The target was an F5/8 type C domain-containing protein from Hexacorallia.

Target sequence: MFLIAACGPLGMEDRRIQDSQINSSSDWDGFHRAALARLHNEMSGGDKGAWSAKEKQIGEYLQIDLGQVTWITHAATQGRHEIDREINQWVMSYKLTYSDDGAEWKEYKEAGQTKVFSANRDRDSVVTNPLFPAIKSRYIRFLPLTWYKHISMRVEIYGCGL

Starting minibinder sequence: SAQEAFEQAQEDHPEFRRILQRFERQLERLKESGELSRREERRLEHDRGMFREVLEHMEQLVARRRREAEEEAARNGQ

Folding the sequences together gives this model.
């Protein structure tokens, strides 16, 4: 079997990243848990269509453990999926932090300033942001800064394995 | 800071270039083999473009810092 896994999506959507590798600062409840934050996830069986934080406040985060140090080149985000399209929730901007050990965290910066990424303006469109420059890291956190209605998101990470 | 960005780009750039080159060689082999659907080929070519853009930016950052260091040295040599 041929593998093209040198570079590409790192496994949120296709589940190569296991649920146990996806964590958050808080969840609205068990139906809004961090593991629902996979790009293109849809609500199903009582589970809602995204991770949602417990509170609408700066400091909440979604964390992904890539399992090993990995080159990270892009971050992609969506808002919350909802079948009836009556719930409108999405993150409008975020910053990133990253870590090799899960304990010491660095803020992602562009030209010496913390990078604020423009994210979503609707429920379902994917917004993909490049990292200029790319980073090499094992853990990454999305830290929402502004949002519409609530902190809810789905994500994917792009990059290259070593 | 500008210095921090230069140091990061200088330290990481050659490794990322080699990894991207490996991906590009794999992509060419798949194209030659006929194993890729047209949709798969378009997706992989799109991804390659995205990764190339990131690499190009890192190379430009290193080049800019080199110019700035040369200009500073010239001023300090007066």
């Amino acid at each position: 079997m041929f593998l093209i896994a040198a570079c590409g999506p790192l496994g949120m959507e296709d589940r190569r990243i296991q649920d146990s590798q996806i964590n958050s600062s808080s969840d609205w409840d068990g139906f809004h848990r961090a593991a629902l934050a996979r790009l293109h996830n849809e609500m199903s069986g009582g589970d809602k269509g995204a991770w949602s934080a417990k509170e609408k406040q700066i400091g909440e985060y979604l964390q992904i453990d890539l399992g090993q140090v990995t080159w990270i080149t892009h971050a992609a985000t969506q808002g919350r999926h909802e079948i009836d399209r009556e719930i409108n929730q999405w993150v409008m901007s975020y910053k990133l932090t990253y870590s090799d050990d899960g304990a010491e965290w660095k803020e992602y910066k562009e030209a010496g300033q913390t990078k604020v990424f423009s994210a979503n303006r609707d429920r379902d469109s994917v917004v993909t942001n490049p990292l200029f420059p790319a980073i090499k890291s094992r853990y990454i956190r999305f830290l929402p800064l502004t949002w519409y209605k609530h902190i809810s998101m789905r994500v994917e990470i792009y990059g290259c394995g070593l | 800071s500008a210095q921090e960005a230069f140091e990061q780009a200088q330290e990481d750039h050659p490794e990322f270039r080699r990894i991207l080159q490996r991906f590009e060689r794999q992509l060419e082999r798949l194209k030659e083999s006929g194993e890729l659907s047209r949709r798969e080929e378009r997706r992989l070519e799109h991804d390659r473009g995205m990764f190339r853009e990131v690499l190009e930016h890192m190379e430009q950052l290193v080049a800019r810092r080199r110019r700035e260091a040369e200009e500073e040295a010239a001023r300090n040599g007066q």

All structures and binding outcomes described here were predicted by computation, and none came from an assay.

The first variant carried F51N and V54N, both in binder helix 2. F51 had rested on target C7, G8, T73 and H74, and V54 on target F132 and A134. Predicted affinity fell sharply relative to the parent sequence, the best design up to that point. N51 only grazed the target, while N54 lay against T73 and F132 and hydrogen-bonded to the A134 backbone. The new bond probably could not make up for the lost nonpolar surface.

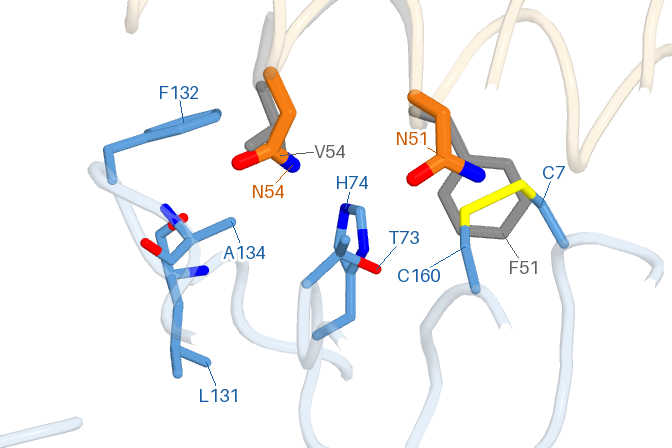
V54N and F51N near target C7, T73, H74, F132 and A134, with old side chains in gray, new ones in orange and target residues in blue. Dashes in these pictures mark polar contacts in a single prediction; a bond that most other predictions lack is treated as absent in the text.

The next variant combined L44D and F51I in helix 2. L44 had made no stable contact, whereas F51 covered the target patch around G8 and T73. This variant was predicted to bind far worse. It could not be placed reliably on the target, so its contacts offered no explanation. Loss of the flat ring and the added charge were both plausible causes.

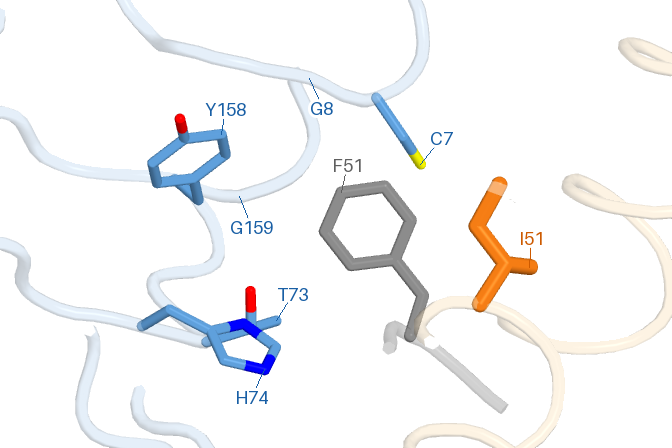
F51I, overlaid on the earlier design's pose, near target C7, G8, T73 and H74.

S1K, at the binder's N terminus, was paired with L30H in helix 1. S1 had brushed target G112, and L30 had no persistent partner. The calculations suggested that binding was essentially unchanged. K1 made no lasting contact, and H30 settled against target I4, apparently to little net effect. The parent sequence was kept.

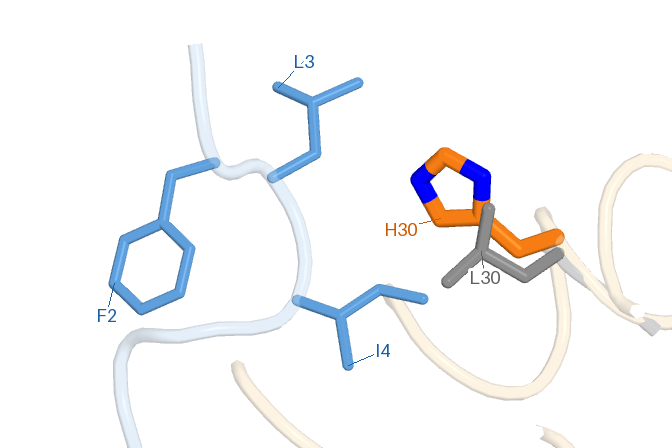
L30H beside target F2, L3 and I4.

L36R, in the loop between the helices, accompanied F51Y. L36 had no regular contact, while F51 lay over target C7, G8, T73 and H74. The predicted result was a large setback. R36 found no partner. Y51 kept most of the ring's contacts and hydrogen-bonded to the G8 backbone, but binder F23 lost target A6 and binder V54 lost target F132. The hydroxyl may have shifted the surrounding packing, although its effect was not isolated.

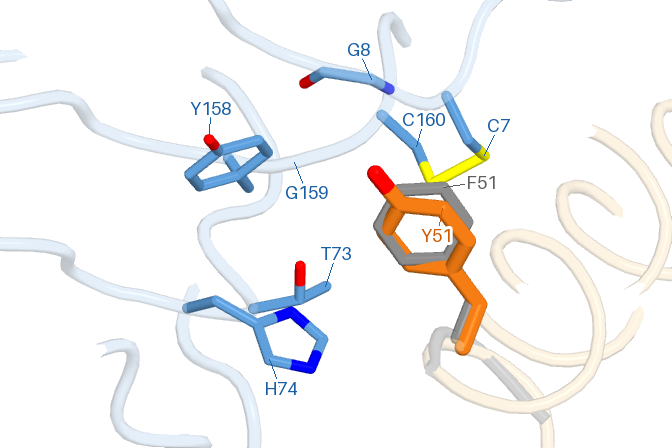
F51Y among target C7, G8, T73 and H74.

L44H and D47Y were introduced together in helix 2. L44 had not engaged the target steadily, and D47 had only skimmed target G8, P9 and Y158. The variant gained predicted affinity and became the parent sequence. H44 met target I4, and Y47 packed against G8, P9 and Y158. Binder L27 also reached I4, and binder F51 traded target H74 for G159. An aromatic ring likely suited the glycine, proline and tyrosine surface better than a short carboxylate, though either swap could have contributed.

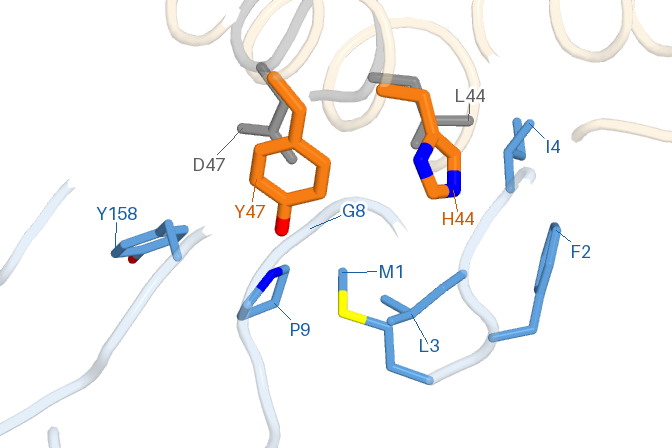
D47Y and L44H near target I4, G8, P9 and Y158.

The loop swap L36V was combined with Y47F. L36 had lightly touched target F2, and Y47 had rested on target G8, P9 and Y158. In the model, the pair disfavored binding. V36 packed on F2 and F47 kept the tyrosine's partners, while binder L27 lost target I4. These small differences did not clearly explain the decline or establish a role for the hydroxyl.

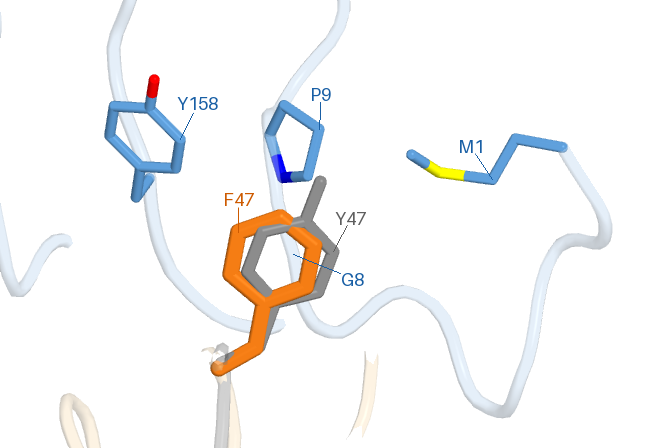
Y47F beside target G8, P9 and Y158.

F16V and Q26F both altered helix 1. F16 had contacted target W71 and T73, and Q26 had lain against target A5 and hydrogen-bonded to its backbone. Computed affinity dropped steeply against the parent sequence. V16 retained only W71, and F26 turned to target L3. Binder F23 and L27 both lost target I4, although F23 regained A6. The bulky ring at 26 may have rearranged the target's N-terminal segment, with the smaller residue at 16 possibly adding to the cost.

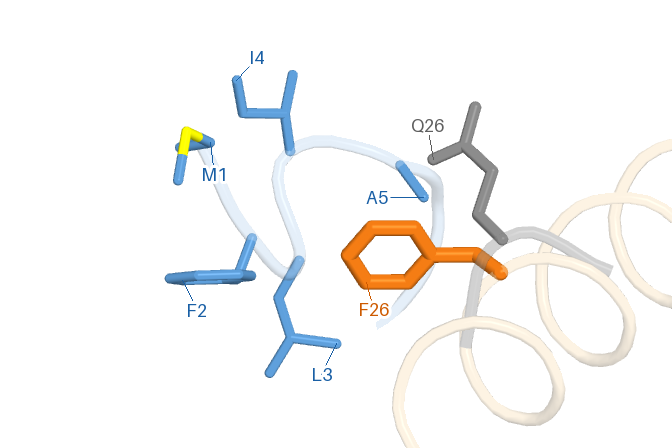
Q26F near target L3, I4 and A5.

E40Q and F51W followed in helix 2. E40 had no stable partner, and F51 sat on target C7, G8, T73 and G159. The resulting interface was predicted to bind much worse. Q40 remained unengaged. W51 kept the same partners and added a hydrogen bond to T73, but binder V54 lost its contact with that residue. The larger indole may have crowded a site that fitted phenylalanine closely.

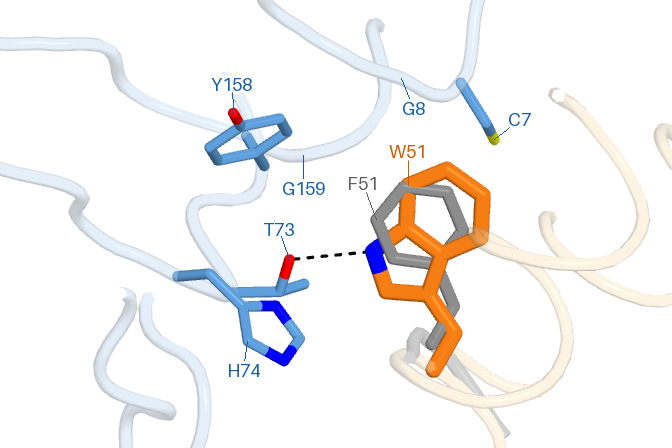
F51W among target C7, G8, T73 and G159.

Another helix 2 variant carried Y47R and H57Q. Y47 had covered target G8, P9 and Y158, and H57 had leaned on target F132. Modelling indicated that the swaps greatly weakened binding. Q57 still met F132, but R47 kept only P9. The likelier cause was that a flexible, charged chain replaced the ring's broad packing poorly.

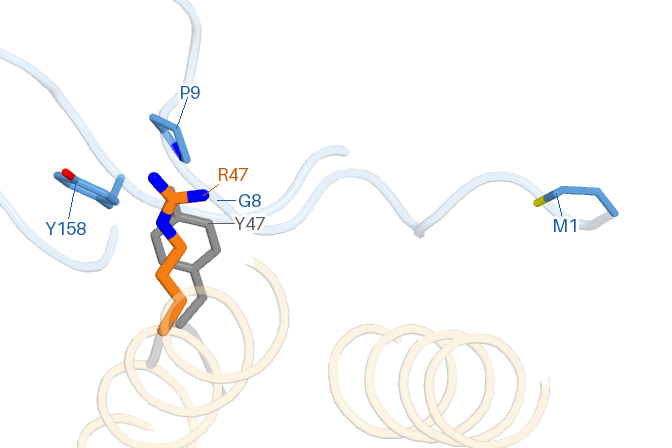
Y47R near target G8, P9 and Y158.

D12A in helix 1 was tested with L36E in the loop. D12 had packed against target W71, and L36 had just reached target F2. The computed outcome was a setback. A12 stayed on W71, whereas E36 had no lasting contact. A carboxylate may have been a poor neighbor for F2, and removing the acid near target K136 may also have mattered.

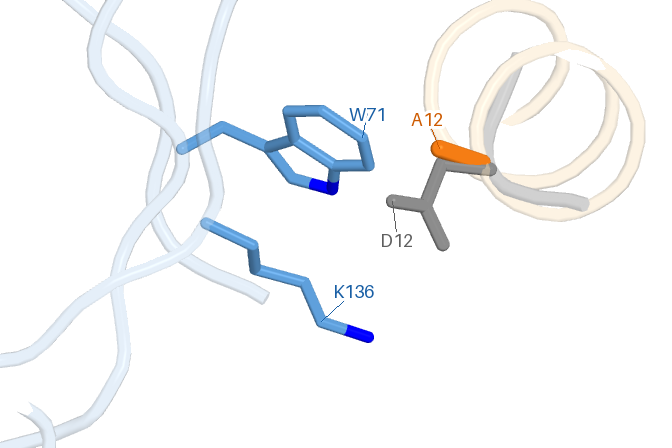
D12A beside target W71 and K136.

I19L in helix 1 was paired with R43W in helix 2. I19 had contacted target C160 and L162, and R43 had rested on target M1. The variant lost predicted affinity. L19 kept C160 but exchanged L162 for W71, which binder E15 no longer packed against, and W43 made no steady contact. Altered branching at 19 may have disturbed the fit around W71, while the rigid indole seemed unable to reach M1 as arginine had.

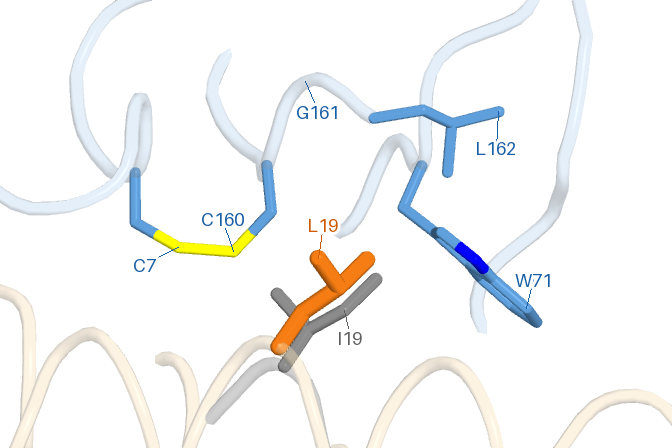
I19L near target W71, C160 and L162.

P14A and Q26E were made in helix 1. P14 had no consistent target contact, and Q26 had packed on target A5 and hydrogen-bonded to its backbone. Together the swaps were predicted to favor binding, and this variant became the parent sequence. A14 stayed clear of the target, and E26 lay against target I4. Binder E15 gained packing on target K136, and binder H57 took over target P133 from binder M58. Replacing proline may have regularized the helix beside E15, but the two swaps were not separated.

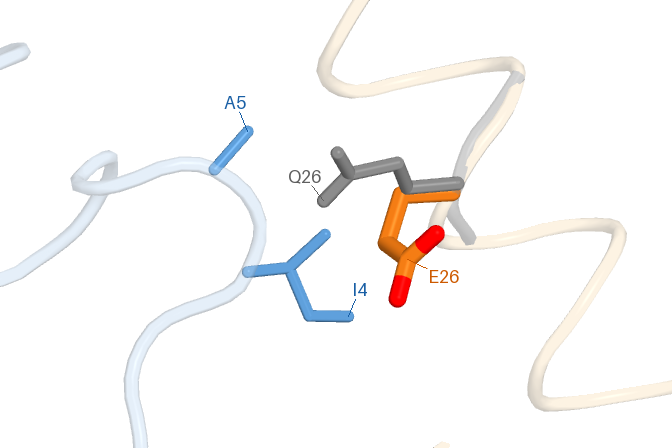
Q26E beside target I4 and A5.

E15R in helix 1 was combined with L61Y in helix 2. E15 had packed on target W71 and K136, with a hydrogen bond to the former and a salt bridge to the latter, and L61 had touched target P133. Predicted affinity decreased relative to the parent sequence. R15 barely reached W71, and binder D12 formed a salt bridge with K136 instead. Y61 remained on P133, which binder H57 lost. Reversing the charge beside a lysine was the more probable cause.

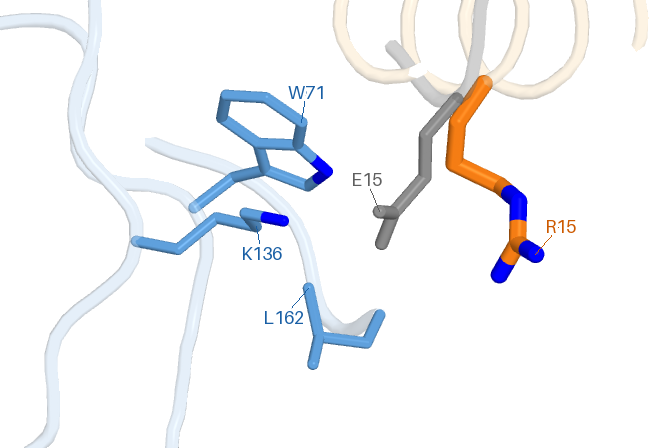
E15R near target W71 and K136.

F16I in helix 1 came with E40D in helix 2. F16 had lain on target W71 and T73, and E40 had no fixed partner. The variant was predicted to bind about as well as the parent sequence, which was retained. I16 kept only W71, and D40 grazed target F2. Since valine had also lost T73, that loss alone was unlikely to explain the steep decline with F16V and Q26F.

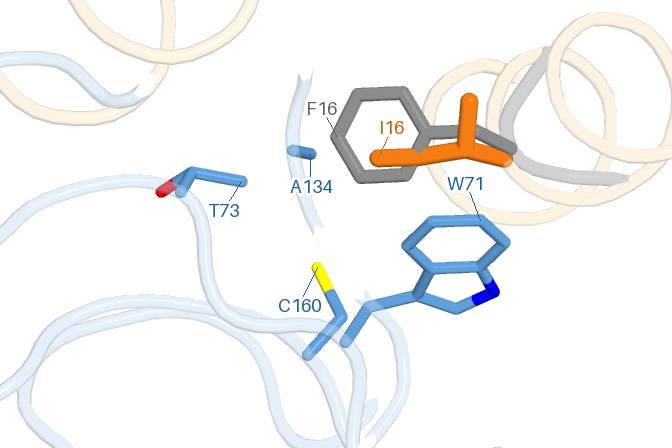
F16I beside target W71 and T73.

V54T and H57N both lay in helix 2. V54 had contacted target T73 and A134, and H57 target F132 and P133. The prediction left binding about unchanged, and the parent sequence stood. T54 kept T73, N57 kept F132, and binder E53 gained a hydrogen bond to target H74. Threonine's valine-like shape and the new bond may have offset the reduced packing. The tolerance of N57 also pointed toward Y47R as the main cost in the variant containing H57Q.

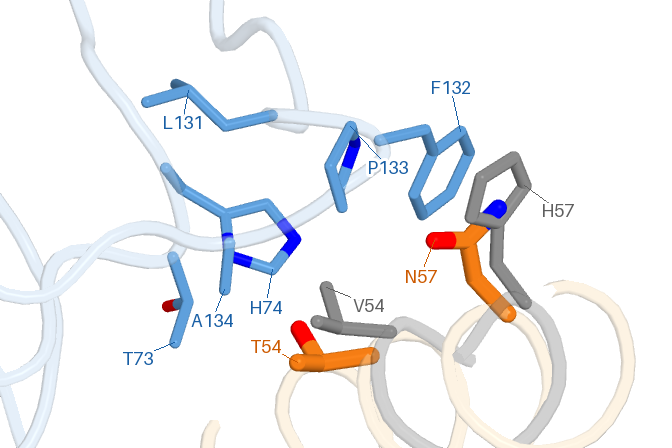
V54T and H57N near target T73, H74, F132, P133 and A134.

E26D in helix 1 was paired with F51Y. E26 had rested on target I4, and F51 on target C7, G8, T73 and G159. The modelled outcome was a major setback. The shorter D26 only brushed target A5, and binder R43 lost target M1. Y51 kept the ring's partners, added H74 and hydrogen-bonded to the G8 and G159 backbones. Tyrosine had now accompanied a large decline alongside different swaps, suggesting that these bonds did not repay the cost of burying its hydroxyl.

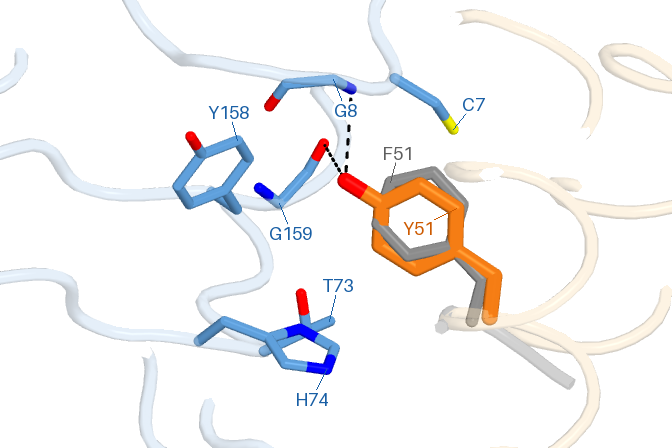
F51Y among target C7, G8, T73, H74 and G159.

E40A and M50I were made in helix 2. E40 had no regular contact, and M50 had spanned target H74 and Y158. The variant lost affinity in the prediction. A40 grazed target M1, and I50 held only H74. Binder E15 also lost packing on target W71 and K136, and binder L36 on target F2. A short, branched side chain probably could not match methionine's reach to Y158.

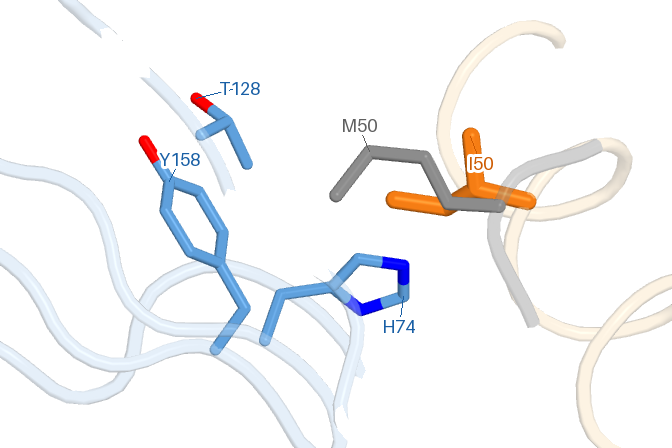
M50I near target H74 and Y158.

The best design overall carried P14A, Q26E, L44H and D47Y. It was predicted to bind far better than the starting design, with a confidently modelled interface.

Final sequence: SAQEAFEQAQEDHAEFRRILQRFERELERLKESGELSRREERRHEHYRGMFREVLEHMEQLVARRRREAEEEAARNGQ

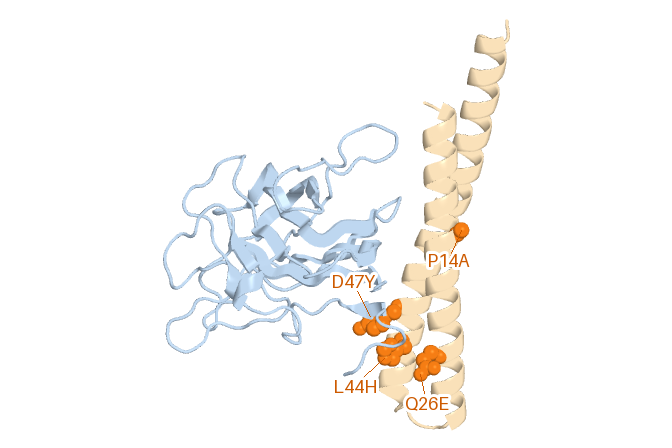
The final complex, with the target in pale blue, the binder in pale orange and side chains that differ from the start as orange spheres.

Because swaps were always paired, preferences at single positions remained inferences. The predictions most consistently favored phenylalanine at binder position 51, over target C7, G8, T73 and G159. Every smaller, larger or more polar replacement tried accompanied a large decline, even when it added hydrogen bonds. Beside it, they favored tyrosine at 47 against target G8, P9 and Y158, and a long, flexible methionine at 50 across target H74 and Y158.

Around target W71 and K136, the models favored acidic residues at binder positions 12 and 15, with phenylalanine or isoleucine at 16, isoleucine at 19 and alanine at 14. The target's N-terminal M1, F2 and I4 were best served by binder F23, E26, L27, L30, L36, R43 and H44. Binder positions 54 and 57, toward target T73 and F132 to A134, tolerated threonine and asparagine together. The predictions argued against charge at 36 or 47, a positive residue at 15, and bulky aromatics at 26 or 43.